# Side-chain swaps in a nanobody against a 14-3-3 domain

A methionine flanked by phenylalanines and tyrosines marks a largely helical patch on the target, a 14-3-3 domain-containing protein from Euteleostomi. The binder is a nanobody (VHH) of 112 residues. All structures and effects on binding described here are computed, not measured, and reflect how a structure predictor judges the interface.

Target sequence: MEKTKTELRDNCNDVLSLLEKFFIPNASQEESKVFYLKMKGDYYCYLTEVTAGDDKKGIMDQSQQAYQEAFEISKKEMQPTYPIRLGLALNFSVFY

Starting nanobody: EVQLVESGGGLVQAGGSLRLSCVASGIGANLEIAAWYRQPPGNERDWVATIFREDINYADSVKGRFTVSRDNAKNTLYLQMNSLEPEDTATYYCWDLLRIIWGQGTLVTVSS

Here is the predicted structure of the unmutated complex.
Amino acid sequence: MEKTKTELRDNCNDVLSLLEKFFIPNASQEESKVFYLKMKGDYYCYLTEVTAGDDKKGIMDQSQQAYQEAFEISKKEMQPTYPIRLGLALNFSVFY
Amino acid sequence: EVQLVESGGGLVQAGGSLRLSCVASGIGANLEIAAWYRQPPGNERDWVATIFREDINYADSVKGRFTVSRDNAKNTLYLQMNSLEPEDTATYYCWDLLRIIWGQGTLVTVSS
């Protein structure tokens, strides 16, 4: 086992706090905001792997909301072939 | 399997400088989005700085004294620490935020 579940949970929460507190609110460029929201989705996904029981559903909903917001911004601000936009489409499809 | 190795820590007098390095190695290694954290002895871990492409953000406690840079050709992240004070004493960790990987840390001790 490479890392403990407690360490993974704590690290995910630390990064999520930074994303919500500093990076997403302070993103001056829409491309940066899309990347930060994608990261938020990714970290909630990682958090589900170390979370037991019924709490997973709420965490998965948070991940989906972050990816959805990133995808909507990317559709308005980026070309369809831009790599992060394609990656968001693939990640988002996992929920449907 | 990506590995991060921090180095450059040591003992330094107050007002001094150190440069920390974090080298990422392994298949697919990069430091596209990365951070420096520190843990003072007996205290909680503190965020120090984050680099995302050209966007660099610092904790208020280190602004103006610490500088982050990245050498993409070497997959290396640097933390230049100037005007060091005893309160900067901590183990400094490099994190790859995309892969949720961190190193073992490098100890910095600042004496008065």
């Amino acid at each position: 086992m490479e890392k403990t579940k407690t360490e993974l949970r704590d690290n995910c929460n630390d990064v999520l706090s930074l994303l919500e507190k500093f990076f997403i609110p302070n993103a001056s460029q829409e491309e940066s905001k899309v990347f930060y929201l994608k990261m938020k989705g990714d970290y909630y996904c990682y958090l589900t792997e170390v979370t037991a029981g019924d709490d997973k559903k709420g965490i998965m909903d948070q991940s989906q909301q972050a990816y959805q917001e990133a995808f909507e911004i990317s559709k308005k601000e980026m070309q369809p072939t831009y790599p992060i936009r394609l990656g968001l489409a693939l990640n988002f499809s996992v929920f449907y | 399997e990506v590995q991060l190795v921090e180095s450059g820590g040591g003992l330094v007098q107050a007002g001094g400088s150190l440069r920390l390095s974090c080298v990422a190695s392994g298949i697919g290694a990069n430091l596209e989005i990365a951070a420096w954290y520190r843990q003072p002895p007996g205290n909680e871990r503190d965020w120090v700085a984050t680099i995302f492409r050209e966007d660099i953000n610092y904790a208020d406690s280190v602004k103006g004294r610490f500088t982050v840079s990245r050498d993409n050709a070497k997959n290396t992240l640097y933390l230049q620490m100037n005007s060091l004070e005893p309160e900067d004493t901590a183990t400094y960790y490099c994190w790859d935020l995309l892969r949720i990987i961190w190193g073992q840390g490098t100890l910095v001790t600042v004496s008065s």

Residues are numbered sequentially along each chain, not by an antibody scheme. Each round alters the best design so far and is compared with it. The starting nanobody cannot be placed on the target with confidence, so it has no dependable contacts.

## The CDR2 and CDR3 loops

Round 1 combines Asp55Ala in CDR2 with Leu97Phe in CDR3, and the variant ranks lower. It trades a carboxylate for a methyl group and a branched aliphatic side chain for an aromatic ring. Neither design has a reliable binding geometry, so no contact explains the decline, and the two swaps cannot be separated.

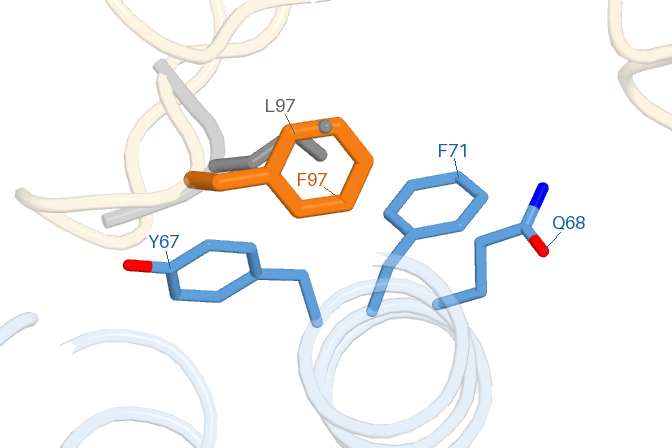
Leu97Phe near target Tyr67, Gln68 and Phe71, with the earlier binder overlaid on the variant's pose; in the close-ups, old side chains are gray, new ones orange and target residues blue. Dashes in these pictures mark polar contacts in a single prediction; the discussion ignores those that don't recur across predictions.

In round 2, the CDR3 swaps Trp95Arg and Leu97Asn are predicted to destabilize the complex. Both replace hydrophobic side chains with polar ones, which are costly to bury without hydrogen-bonding partners. That is a possible reason, but the placement remains too uncertain to check it.

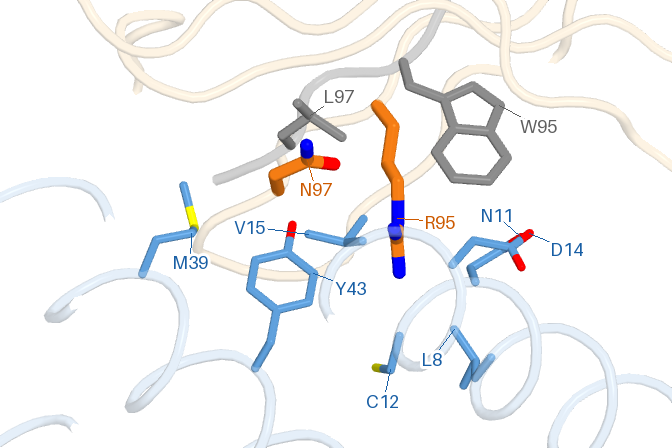
Trp95Arg and Leu97Asn, with target residues including Asn11, Asp14, Val15, Met39 and Tyr43.

Round 3 pairs Phe52Arg in CDR2 with Leu98Asp in CDR3 and is expected to reduce affinity. Each swap puts a charge where there was a nonpolar group. With no trustworthy contacts before or after, the loss belongs only to the pair.

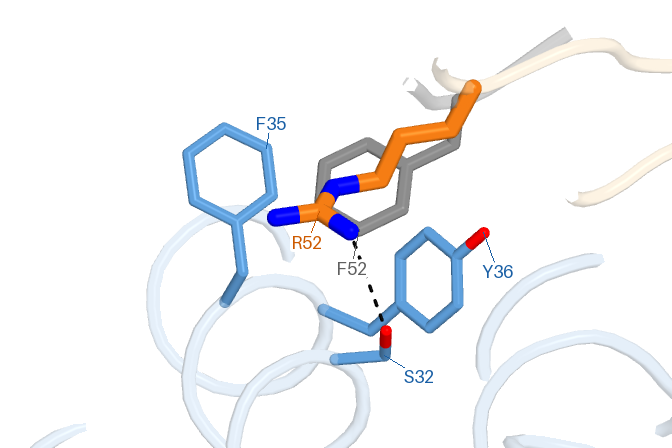
Phe52Arg beside target Ser32, Phe35 and Tyr36.

With Arg53Leu alone in CDR2, in round 4, the modelled interface deteriorates. Because this is a single swap, it suggests that the length or positive charge of arginine is useful here, although neither model reliably identifies a partner on the target.

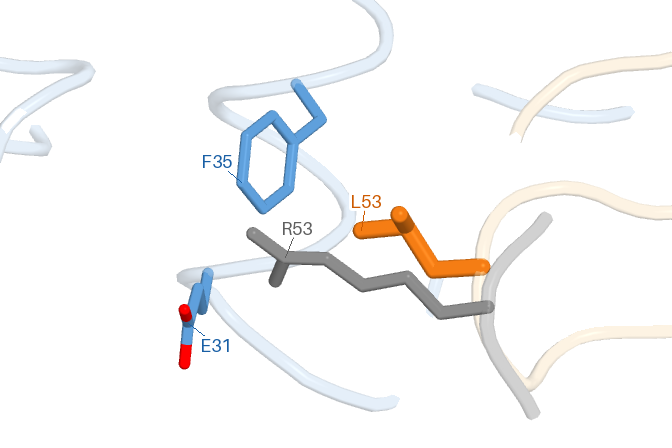
Arg53Leu beside target Glu31 and Phe35.

Round 5 introduces Phe52Leu in CDR2 and Leu97Met in CDR3, and the ranking is essentially unchanged. Both positions stay hydrophobic, which may be why the pair is tolerated, but the nanobody still finds no settled position. The starting sequence remains the best design so far.

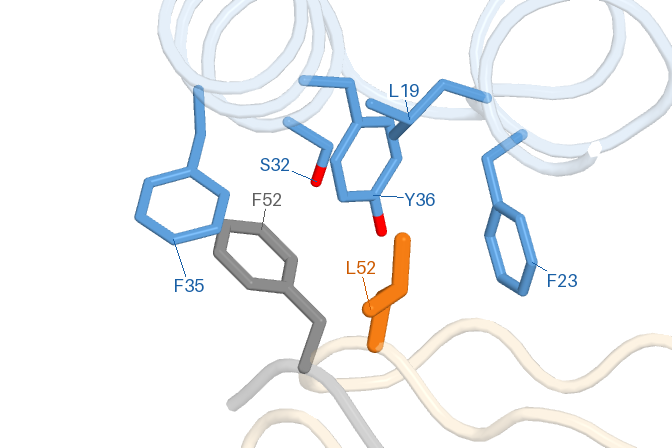
Phe52Leu among target Leu19, Phe23, Ser32, Phe35 and Tyr36.

## Positions across all three loops

Asn30Ser in CDR1, the only swap in round 6, leaves predicted affinity about where it was. One small polar side chain replaces another, a mild change with no dependable contact on either side of it. Asparagine is retained.

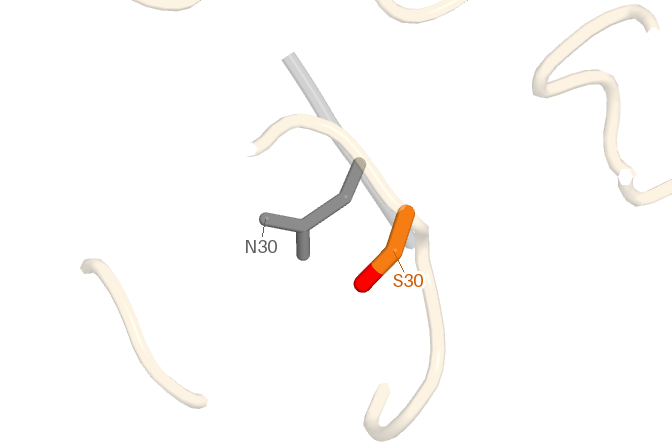
Asn30Ser, with no target residue near enough to be shown.

Round 7 makes the CDR3 swap Asp96Ile, which ranks lower. A short acidic side chain gives way to a hydrophobic, beta-branched one that could alter the shape of the loop. This is conjecture, since no established contact accounts for the result.

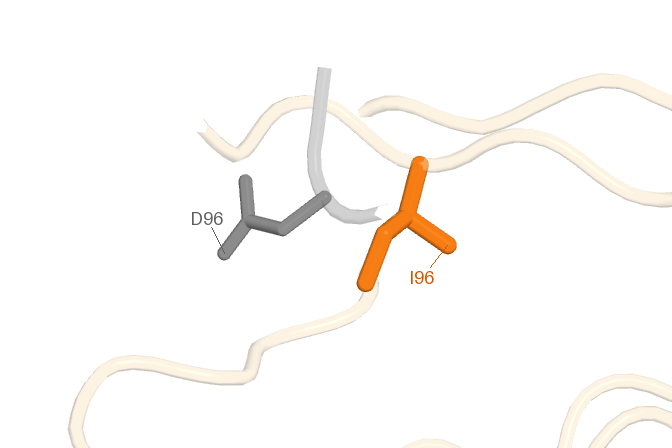
Asp96Ile, with no target residue within drawing distance.

In round 8, Ile33Val in CDR1 and Ile100Leu in CDR3 together are predicted to destabilize the complex. The first removes one carbon and the second moves a branch point. Even conservative changes can disturb a fit, but these uncertain models do not show which one matters or why.

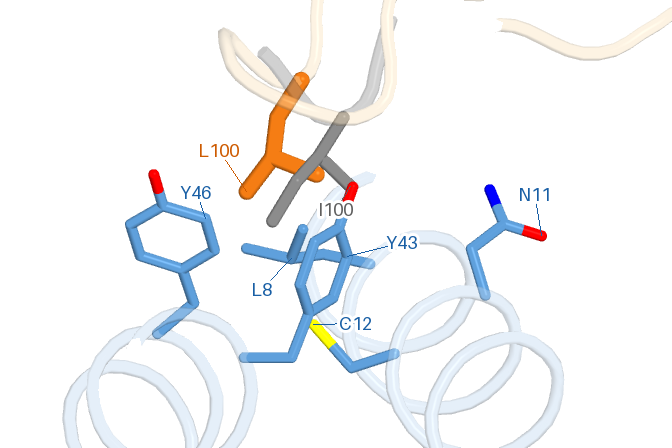
Ile100Leu with target Leu8, Asn11, Cys12, Tyr43 and Tyr46.

Round 9 tests Ile56Thr in CDR2, and the modelled interface holds roughly level. Threonine keeps the beta branch while adding a hydroxyl, so this position seems fairly indifferent to polarity. The docking is still unresolved, and the swap is not kept.

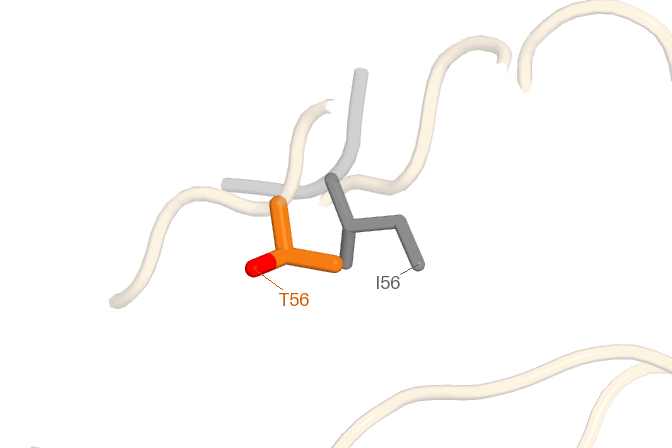
Ile56Thr, with no target residue close enough to appear.

Phe52Asn in CDR2 and Leu98Trp in CDR3, made together in round 10, are expected to reduce affinity. One loop loses an aromatic ring while the other gains a bulky one, and there are no firm contacts to compare. As in round 3, a polar residue at binder position 52 accompanies a decline, but position 98 changes both times too.

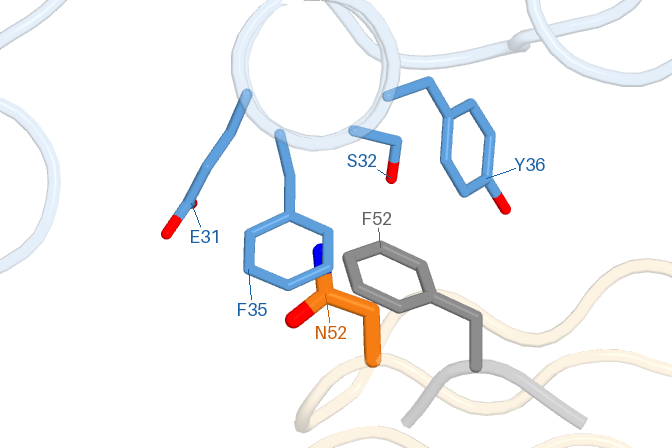
Phe52Asn near target Glu31, Ser32, Phe35 and Tyr36.

Round 11 joins Arg53Thr in CDR2 to Ile100Leu in CDR3, and the design ranks lower. This agrees with the cost of losing binder Arg53 in round 4, although Ile100Leu also appeared in the unfavorable pair of round 8. The placement is again unreliable, and the starting sequence stands.

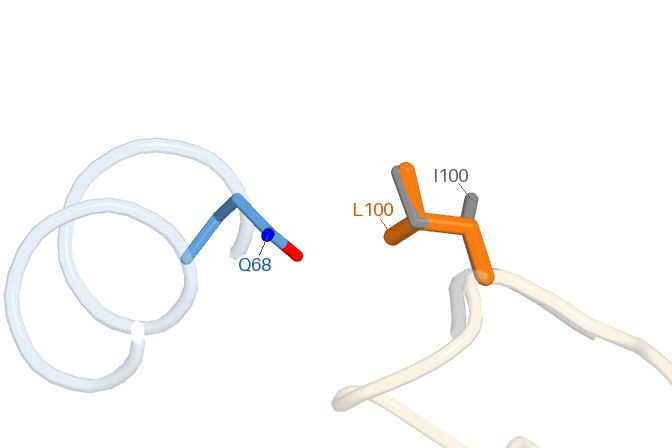
Ile100Leu near target Gln68, with the earlier binder overlaid on the variant's pose.

## CDR3 and CDR2 along the target helices

Round 12 brings together Ile56Leu in CDR2 and Leu97Tyr in CDR3, and the modelled interface improves greatly. Both swaps are carried forward. Where neither old residue had a dependable partner, the nanobody now adopts a credible pose. Binder Tyr97 nestles against target Val15, Phe23 and Met39, and its backbone forms a hydrogen bond with target Tyr43. Binder Leu56 makes no consistent contact with the target.

A broad aromatic ring suits this hydrophobic cluster, so Tyr97 is the likelier source of the gain, though neither swap is tested alone. The similar ring of phenylalanine brought no gain in round 1, but there it came with the loss of binder Asp55. That comparison therefore cannot show whether the tyrosine hydroxyl matters.

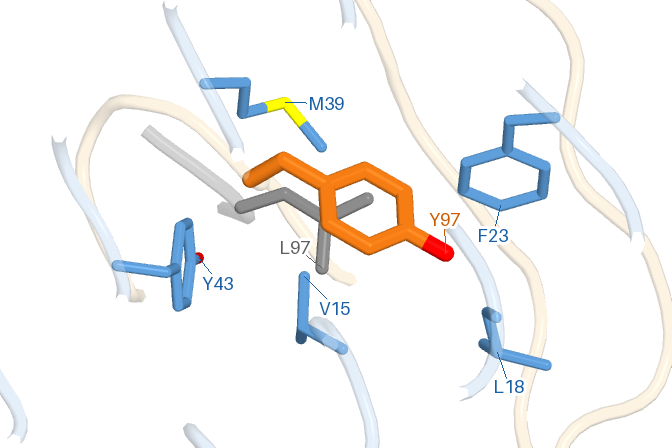
Leu97Tyr among target Val15, Leu18, Phe23, Met39 and Tyr43.

In round 13, Trp95Leu and Tyr97Val, both in CDR3, are predicted to destabilize the complex severely. In the best design so far, binder Trp95 rests against target Asn11, while Tyr97 covers target Val15, Phe23 and Met39 and bonds through its backbone to Tyr43. The variant can no longer be placed with confidence. Leucine and valine are hydrophobic but much smaller than the rings they replace, and they plausibly leave too little surface against the helices.

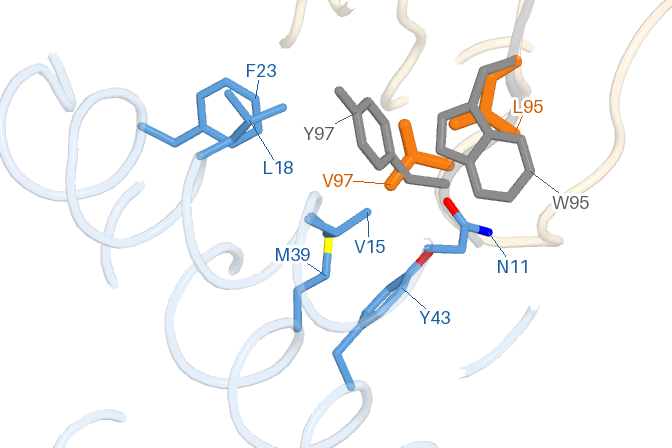
Trp95Leu and Tyr97Val overlaid on the earlier design's pose, with target residues including Asn11, Val15, Phe23, Met39 and Tyr43.

Round 14 combines Phe52Trp in CDR2 with Tyr97Leu in CDR3 and ranks far lower. Before the swaps, binder Phe52 lies against target Ser32, Phe35 and Tyr36, and Tyr97 occupies the cluster around target Met39. Afterwards the pose is uncertain. Returning to leucine at position 97 fails to preserve the docking even with Leu56 present, which is consistent with a central role for Tyr97. The larger indole at position 52 could also be crowding the target, however.

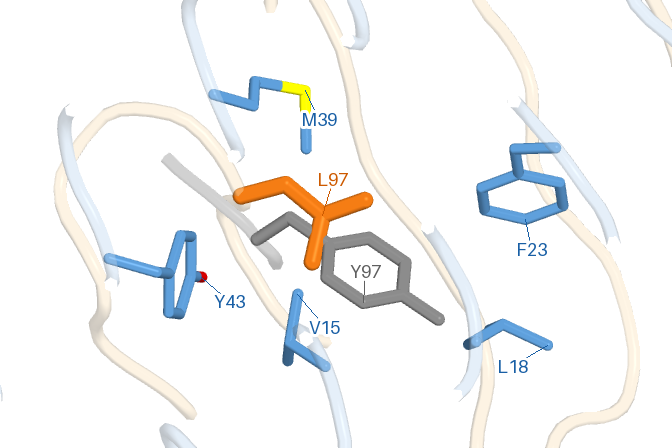
Tyr97Leu with target Val15, Leu18, Phe23, Met39 and Tyr43.

Ile100Arg in CDR3, the single swap of round 15, is expected to enhance affinity and is carried forward. Isoleucine touches only target Tyr46, whereas arginine lies against both Tyr43 and Tyr46. Its long chain and flat, positively charged guanidinium group are well suited to aromatic rings, which may explain the advantage.

Contacts also appear in CDR2, where binder Arg53 forms a salt bridge with target Glu31 and binder Asp55 settles against target Tyr36. The benefit may thus come partly from a better seating of the whole nanobody.

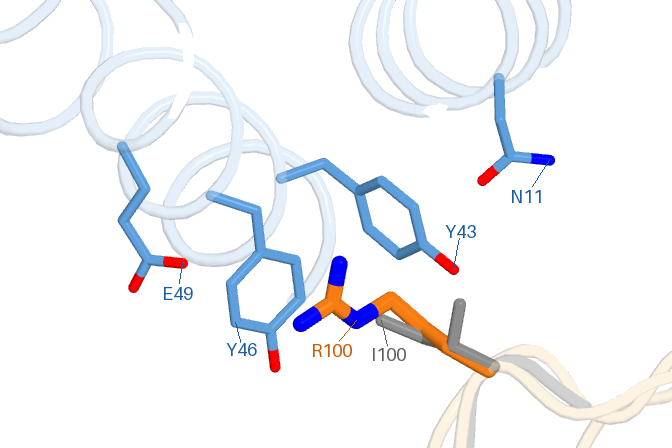
Ile100Arg with target Asn11, Tyr43, Tyr46 and Glu49.

Round 16 applies Arg53Asn in CDR2 and Trp95Leu in CDR3, and the modelled interface deteriorates sharply. Binder Arg53 had been paired with target Glu31 and binder Trp95 had leaned on target Asn11, but the variant has no dependable pose. Asparagine is too short and lacks the charge to replace the salt bridge, while leucine offers less surface than an indole. Either loss could be responsible, and neither swap is kept.

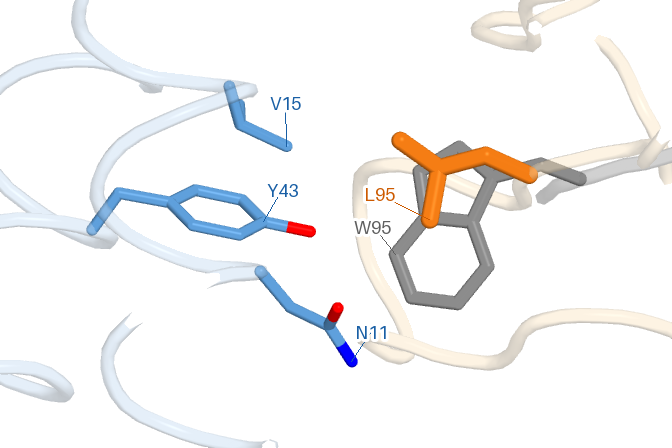
Trp95Leu beside target Asn11, Val15 and Tyr43.

## The full interface

The best design overall is that of round 15, which carries Ile56Leu, Leu97Tyr and Ile100Arg. It ranks far higher than the starting nanobody and has a confidently predicted interface, although whether it really binds is unknown.

Final nanobody: EVQLVESGGGLVQAGGSLRLSCVASGIGANLEIAAWYRQPPGNERDWVATIFREDLNYADSVKGRFTVSRDNAKNTLYLQMNSLEPEDTATYYCWDYLRRIWGQGTLVTVSS

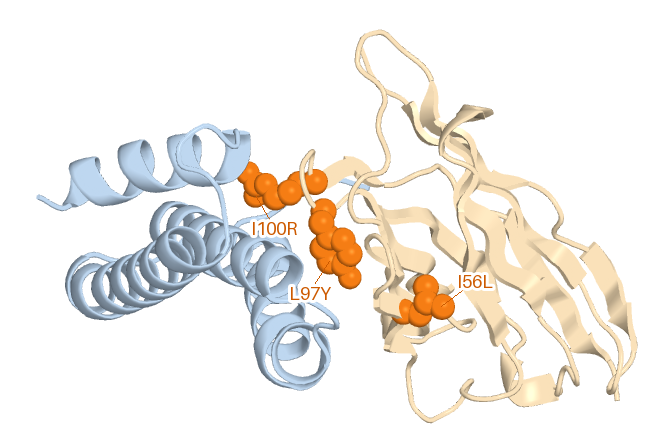
The final complex, with the target in pale blue, the binder in pale orange and the side chains that differ from the start as orange spheres.

The predictions favor a binder that covers the target's hydrophobic, aromatic-rich helices and meets the surrounding polar groups with matching side chains. In CDR3, that means tyrosine at position 97 against target Val15, Phe23 and Met39, tryptophan at 95 against target Asn11, and leucine at 98 against target Phe35. At position 100, arginine is preferred over isoleucine for reaching target Tyr43 as well as Tyr46, the only gain traced to a single swap.

In CDR2, the favored design has phenylalanine at 52 against target Ser32, Phe35 and Tyr36, and a long cationic side chain at 53 for target Glu31. Binder Asp55 hydrogen-bonds to target Ser28 and Tyr36. Binder Thr50 touches target Phe23, while binder Asn57 lies against target Phe22 and Phe23 and hydrogen-bonds to Asn26.

In CDR1, binder Glu32 and Ile33 both meet target Phe35, with Ile33 extending to Tyr36 and Met39. The framework contributes as well: binder Trp47 covers target Leu18 and Phe22, and binder Tyr37 hydrogen-bonds to target Asp14. Most of these supporting contacts are never probed by a swap, and binder positions 30 and 56 appear tolerant of the modest changes tried.

The predictions disfavor replacing binder Arg53 with a neutral residue or Asp96 with isoleucine. On the weaker evidence of paired swaps, they also argue against shrinking the aromatic side chains at 95 and 97, making position 52 polar or bulkier, and putting a charge or a large ring at 98.